The target is a Fis family transcriptional regulator from Alteromonadales.

Target sequence: MRKSDKKLDNQIVKALTQVCHSALEDIDGFEWLTHTVNFDNFPESLKVVCIFDRNAKLAHYLKSDNKDSLTLMITKSLVDIGVELKNAQNQIELDSEENCTLYHGGNWRKRLA

Starting nanobody, numbered sequentially along the chain: QLQLVESGGGLVQAGGSLRLSCTASGRTGRMGWFRQGPGKEREFVARITRSGGYTYYADSVKGRFTISRDNAKNTLYLQMNSLKSEDTAVYYCAAQSPGVVFPFDEFPSWGKGTRVTVSS

A model of the two together, with the target as the first chain:
Amino acid sequence: MRKSDKKLDNQIVKALTQVCHSALEDIDGFEWLTHTVNFDNFPESLKVVCIFDRNAKLAHYLKSDNKDSLTLMITKSLVDIGVELKNAQNQIELDSEENCTLYHGGNWRKRLA
Amino acid sequence: QLQLVESGGGLVQAGGSLRLSCTASGRTGRMGWFRQGPGKEREFVARITRSGGYTYYADSVKGRFTISRDNAKNTLYLQMNSLKSEDTAVYYCAAQSPGVVFPFDEFPSWGKGTRVTVSS
């Protein structure tokens, strides 16, 4: 990883950490989020995965008046550091601990691969 | 800085039980237990989500060990039943901050460990 890529990754981590703090306060069932990126194909390869605990909580979020709040917070926080997602709808994903348990035995490294 | 303090280790006969505790100095995200046996690399034992709703175990401990947490007390537990000599190790508590944006398997905070010795 180049030094400039490391610096940018650290900026992304910092920006997304603020989103996590807000989501933990505001979104019932939200657990954590992470990102993956290949800086040889940036920003198109950047994916942000938001993790809920249960599918019922995720479904409730998707039916709510605030169903876009994670996308909006993430998009804004990335724009604030000069990162513009080309297709936020496909680059921001929602998932759950329940699904990881069901399909990958709780192994997030395997599921996010 | 988040601090983690393990307790509950000791000497126990094979087939016996121990309960480990880990008290955190503040709020934590995902937490886990790891162990390092004599002459071995540190290995994963169990992990629990921030809410406590989902748990994951290494195959070697499934059905014998139970991870749990009490967020009101900032405390993580490991109930170890049907202990075997192969479980002899230093057990480490590990934690992420709430809302972690780290690589999935990275735990930035670690305790100093508590020793478990299982005699035959």

All structures and binding effects described here are computed, and none has been measured.

The first step makes two changes in the binder's CDR2 loop, S51R and Y54T, and is predicted to be beneficial. R51 gives up serine's side-chain hydrogen bond to target E31, but forms a salt bridge with target D28 and bonds to the backbone of I27 and F30. Where tyrosine lay across several target residues, the smaller T54 hydrogen-bonds to target D53, as binder T49 and G53 now do too. The shorter side chain may let the loop close around this aspartate, although neither change is tested alone. Both enter the working design.

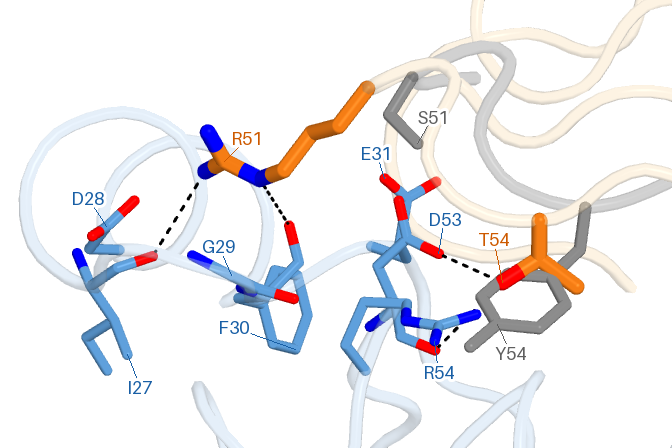
Y54T and S51R by target I27 to E31, D53 and R54, with old side chains gray, new ones orange and target residues blue. These views use one predicted model apiece and draw its polar contacts as dashes; the discussion ignores those that don't recur across predictions.

T49S, also in CDR2, ranks lower and is dropped. Serine keeps the hydrogen bond to target D53 and still touches E97, but no longer packs against D53. Threonine's methyl group probably helps fill the space beside these acidic residues.

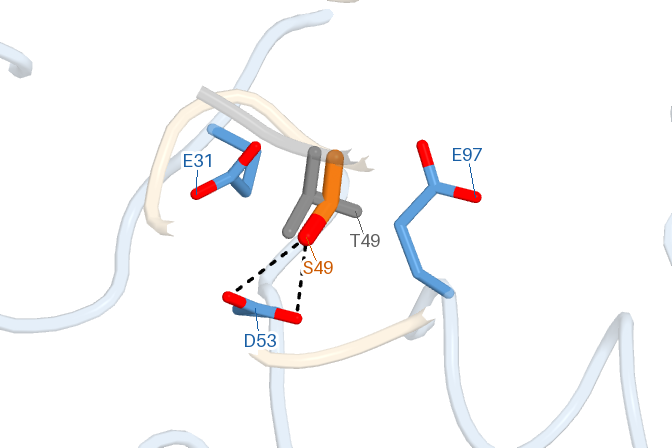
T49S among target E31, D53 and E97.

Pairing G53L in CDR2 with F104M in CDR3 gives a large predicted loss. Leucine rests against target D53 and R54, but glycine's backbone hydrogen bond to D53 is gone. Methionine retains phenylalanine's contacts with target W32, W108, R109 and L112 while losing T34. Either change could contribute, and neither is kept.

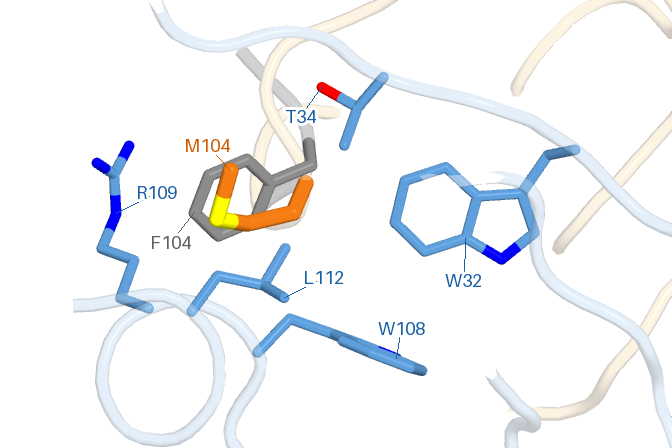
F104M beside target W32, T34, W108, R109 and L112.

R50G in CDR2 with P98F in CDR3 is predicted to be neutral. G50 keeps the backbone bond to target E31 but loses arginine's contact with L24. Meanwhile F98 covers target H21 and L24, where proline only grazed L24. New hydrogen bonds elsewhere may offset the loss of those from binder T49 to target D53 and of the salt bridge from binder R30 to target E97. The working design stays as it is.

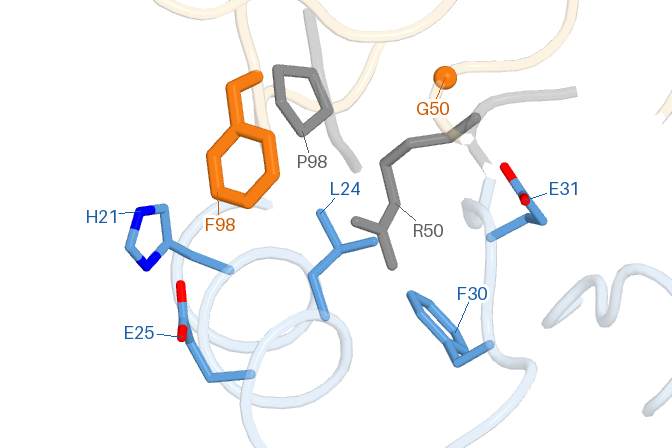
R50G and P98F near target H21, L24 and E31.

G53L on its own is disfavored by the calculation and is set aside. Leucine touches target D53 and R54, but glycine's backbone bonds to both disappear, as does the one from binder R51 to target E31. Glycine probably permits a loop shape whose hydrogen bonds matter more than the added surface.

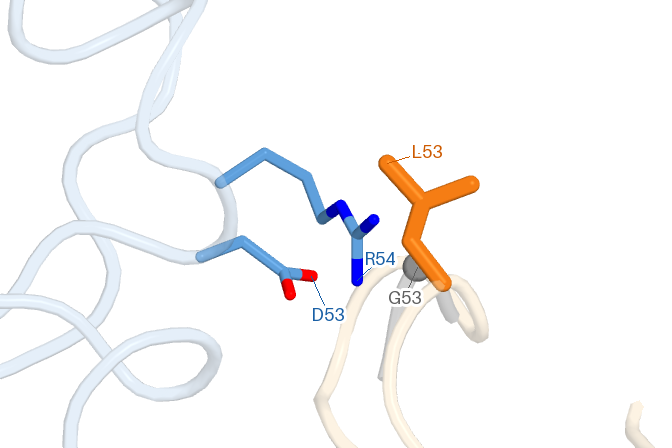
G53L next to target D53 and R54.

The step combining T49I with the CDR3 change G99N is predicted to be strongly deleterious. Isoleucine lacks the hydroxyl that threonine offers target D53, and asparagine adds bulk where glycine sits near target C20, L24, E31 and W32. The binder cannot be placed reliably, so these remain only possible causes. Both changes are discarded.

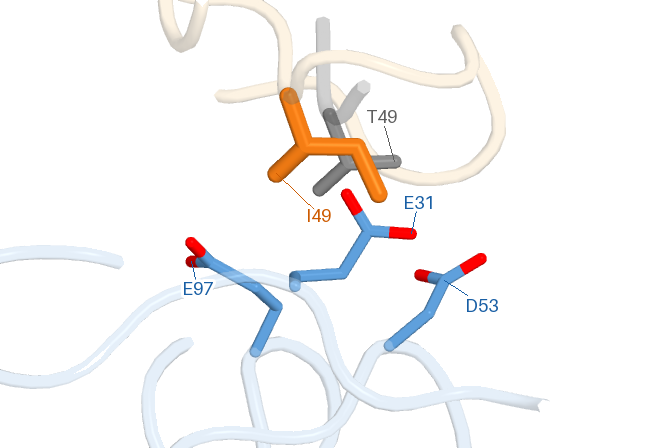
T49I with target E31, D53 and E97.

R51S with F104P is predicted to improve binding. The restored serine gives up the salt bridge to target D28 and hydrogen-bonds to both E31 and D53, while binder T54 gains a bond to target R54. Proline stays against target W32, W108 and L112, releasing T34 and R109. Its compact ring may suit the tryptophans and stiffen CDR3, but the two contributions cannot be separated. Both changes join the working design.

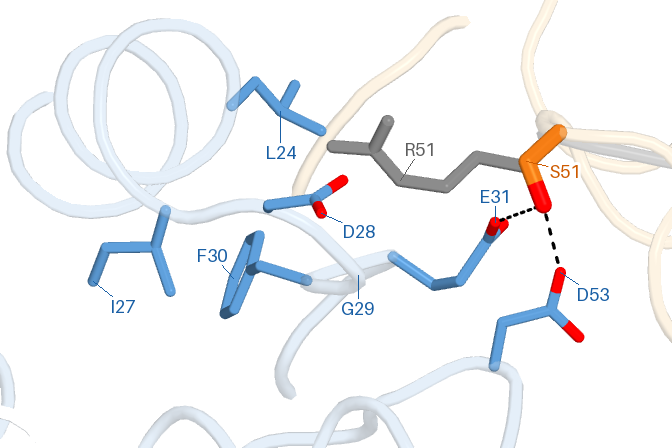
R51S near target D28, E31 and D53.

P98F together with the reversal P104F ranks lower. F98 meets target L24, and F104 gains target R109 but loses W32. Binder V100 also comes away from target L16, T17 and L33, suggesting that replacing both prolines shifts CDR3 on this largely hydrophobic patch. The prolines stay.

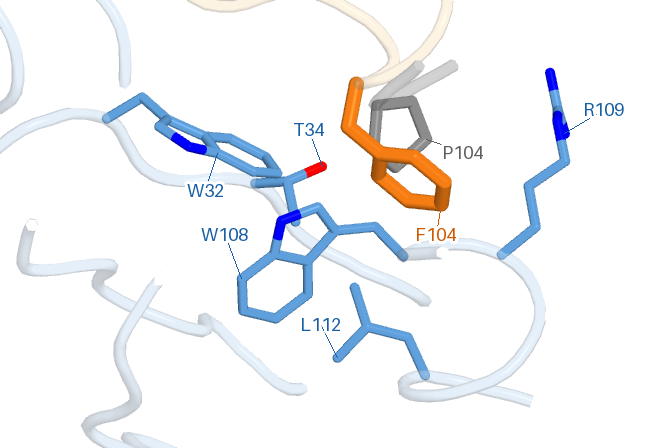
P104F beside target W32, W108, R109 and L112.

P103D, in CDR3, is favored by the calculation and is carried forward. Both proline and aspartate make only slight contact with target R109, and a few contacts elsewhere are lost, including that of binder P104 with target L112. The contacts do not explain the gain, though longer-range attraction between aspartate and arginine is plausible.

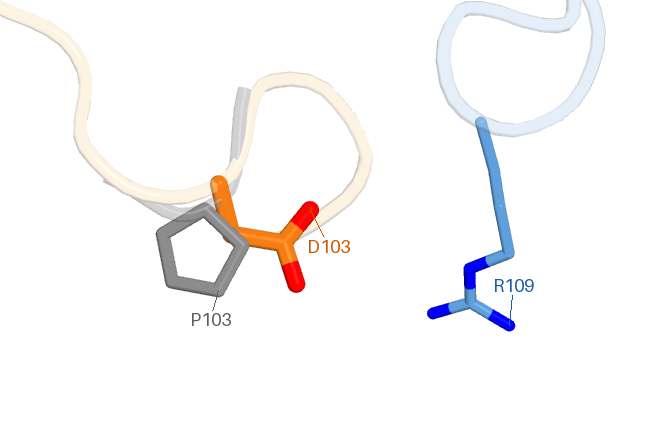
P103D near target R109.

Combining T49S with F102I in CDR3 leaves the ranking about the same. Serine again keeps the hydrogen bond to target D53 while shedding packing, here against E31, D53 and E97. Isoleucine reaches the target's helical V13, whereas phenylalanine only brushed T34. That hydrophobic contact may compensate for serine, which was disfavored alone. Neither change is adopted.

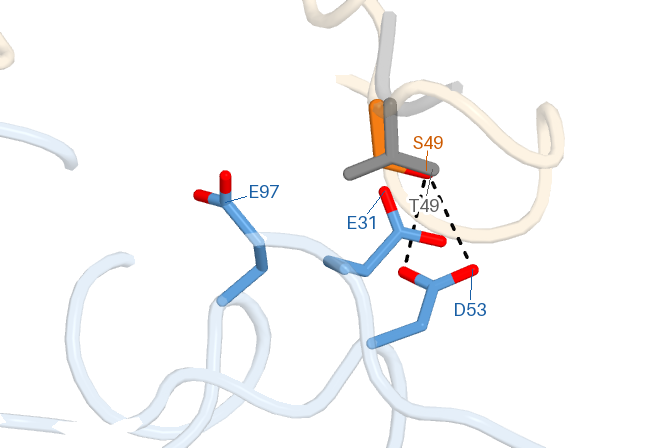
T49S beside target E31, D53 and E97.

S51K with G99W is predicted to impair binding greatly. Lysine forms a salt bridge with target D28 at the expense of serine's side-chain bonds to E31 and D53. Tryptophan spreads over target T17, C20, H21 and L24, but glycine's backbone pairing with L33, on a target strand, is lost. The added contacts seem a poor exchange for these hydrogen bonds, and the pair is dropped.

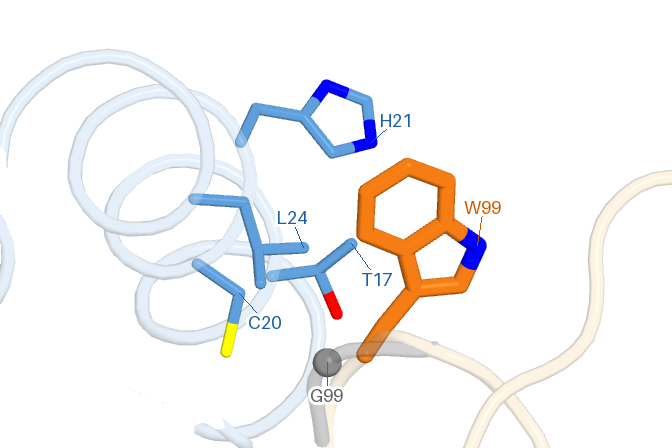
G99W against target T17, C20, H21 and L24.

T49M and Y56H, on either side of the CDR2 tip, together rank far lower and are not kept. Methionine touches the same target residues as threonine but lacks its hydrogen bond to D53, and binder S51, G53 and T54 each lose a bond too. Histidine retains tyrosine's bond to the backbone of target G105 without its packing against G105 and G106. Disruption of the loop's polar network is a likely contributor.

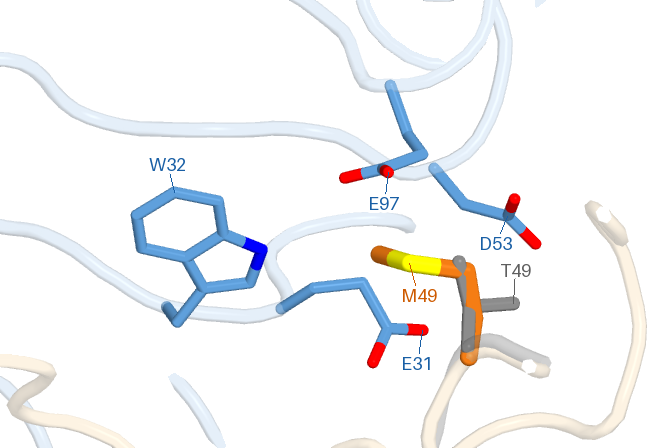
T49M among target E31, W32, D53 and E97.

The CDR3 change V101L is predicted to be neutral. Like valine, leucine lies against target W32 and bonds through its backbone to L33 and T34. Those bonds need no particular side chain, which may be why an extra carbon makes little difference. Valine remains in the working design.

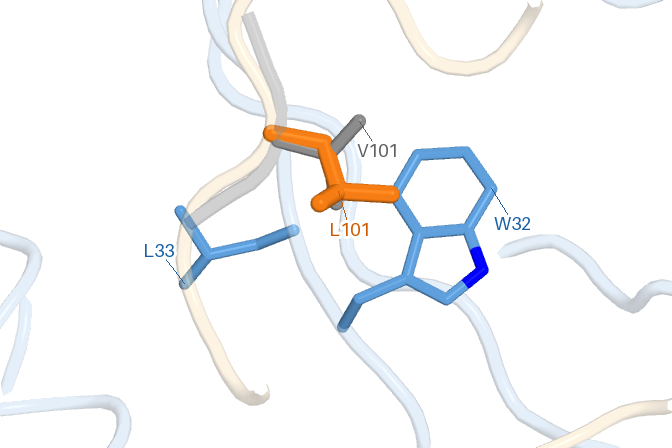
V101L beside target W32 and L33.

R47K, at the base of CDR2, and R50L together give no appreciable predicted gain or loss. Lysine preserves arginine's hydrogen bond to the backbone of target G106. Leucine loses contact with target L24 but keeps the backbone bond to E31, as glycine did earlier, so binder position 50 seems to act mainly through its backbone. Both arginines are retained.

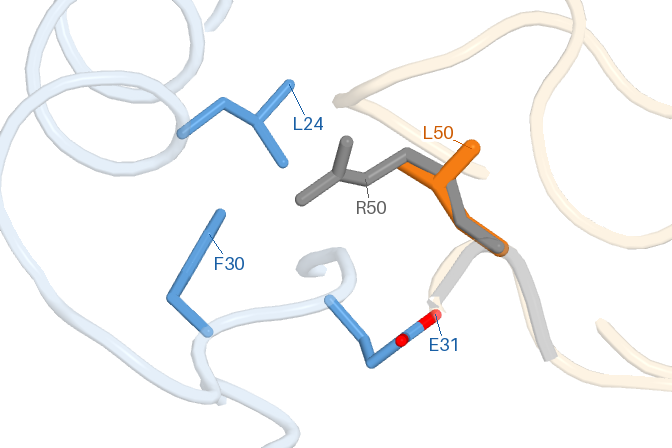
R50L near target L24, F30 and E31.

G52L in CDR2 with V101H is predicted to be deleterious. Histidine reproduces valine's contacts. Leucine engages target D53, R54 and K57 where glycine hardly touched D53, yet binder S51 and G53 both lose hydrogen bonds to that aspartate. Crowding of the loop is one possible cause, and a more polar side chain against target W32 is another. Neither change is carried forward.

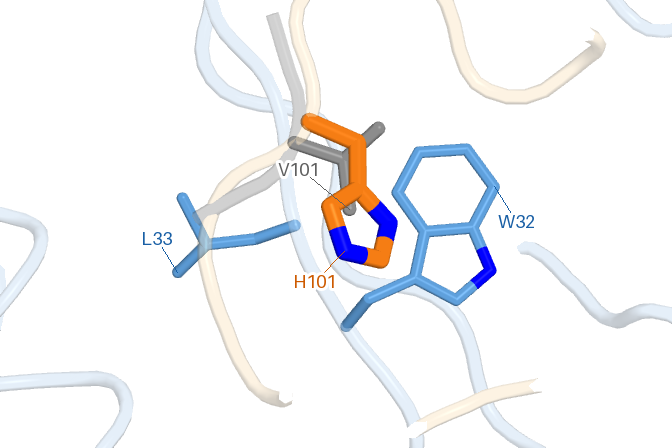
V101H next to target W32 and L33.

The calculation disfavors V101F with P104W. Both aromatic side chains reach more of the target, with F101 adding V13, L16 and T17, and W104 adding T34, T36, R109 and L112. However, binder positions 99 and 101 lose their backbone pairing with target L33, and binder V100 leaves target L16 and T17. The larger rings may push CDR3 out of line with the strand. The working design is unchanged.

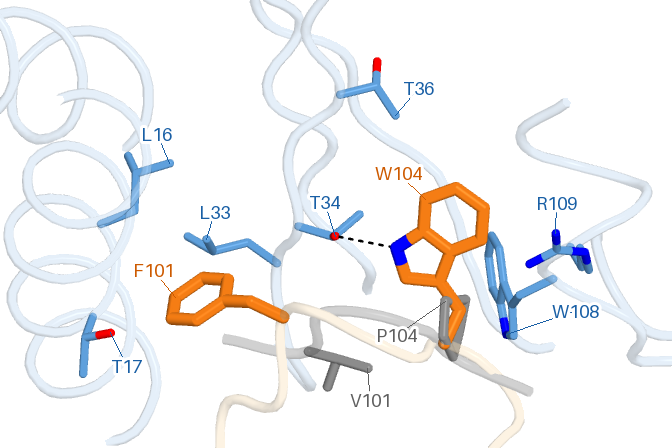
P104W and V101F among target L16, T17, L33, T34, T36, W108 and R109.

R30Y in CDR1 with V101I gives a predicted loss and is set aside. Isoleucine keeps valine's contacts. Tyrosine hydrogen-bonds to target W32, E97 and W108 but cannot form arginine's salt bridge with E97, and binder Y56 shifts from target G105 to E97. Losing a positive charge beside this glutamate is a plausible cause, though R30Y is not tested alone.

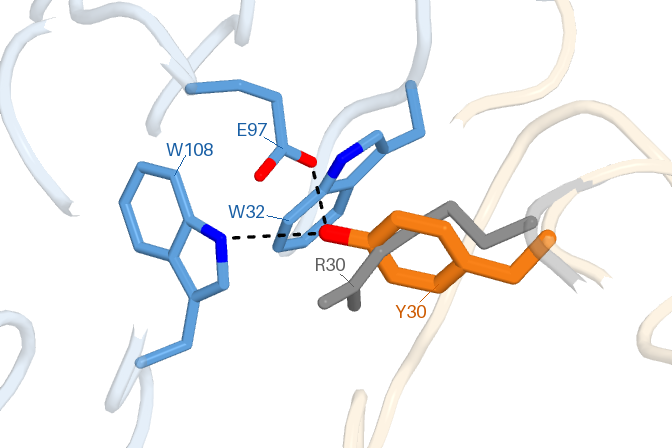
R30Y beside target W32, E97 and W108.

The best design overall carries Y54T, P103D and F104P, with position 51 back at its original serine. It ranks far higher than the starting nanobody, and its interface is predicted with confidence.

Final sequence: QLQLVESGGGLVQAGGSLRLSCTASGRTGRMGWFRQGPGKEREFVARITRSGGTTYYADSVKGRFTISRDNAKNTLYLQMNSLKSEDTAVYYCAAQSPGVVFDPDEFPSWGKGTRVTVSS

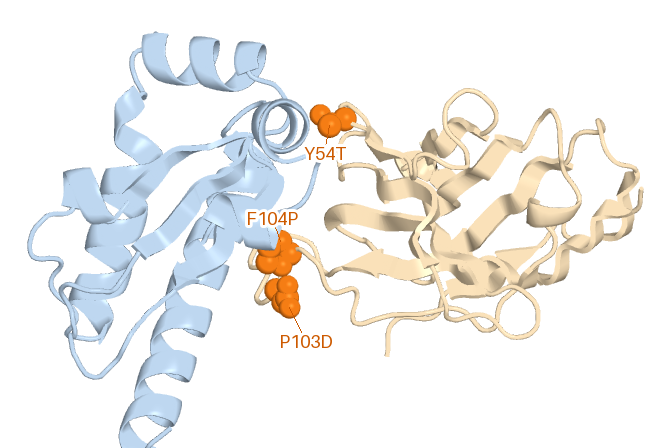
The final complex, with the target pale blue, the binder pale orange and the side chains changed by Y54T, P103D and F104P as orange spheres.

Against the target's acidic E31, D53 and E97, the predictions favor a compact CDR2 rich in hydrogen bonds. That means small hydroxyl-bearing side chains at binder T49, S51 and T54, with glycine at 52 and 53. Nearby, binder R30 supplies a positive charge for target E97, while binder Y56 and a basic residue at 47 meet the target's G105 and G106 loop. The side chain at binder position 50 appears to matter less.

In CDR3, the predictions favor backbone pairing of G99 and V101 with target L33, with either valine or leucine serving at 101. Binder V100 provides a small hydrophobic group for target L16, T17 and L33, and binder P104 fits against target W32 and W108. Aspartate is favored at binder position 103, near target R109, and binder D105, never varied, bonds to the backbone of target W108 and R109.

The main thing to avoid is added bulk at binder positions 49, 52, 53 and 99, since every step that included it ranks lower. Steps that replace P104 with an aromatic residue are also disfavored, although each includes a second change. Extra contact surface generally brings no predicted gain when it costs hydrogen bonds to target D53 or L33.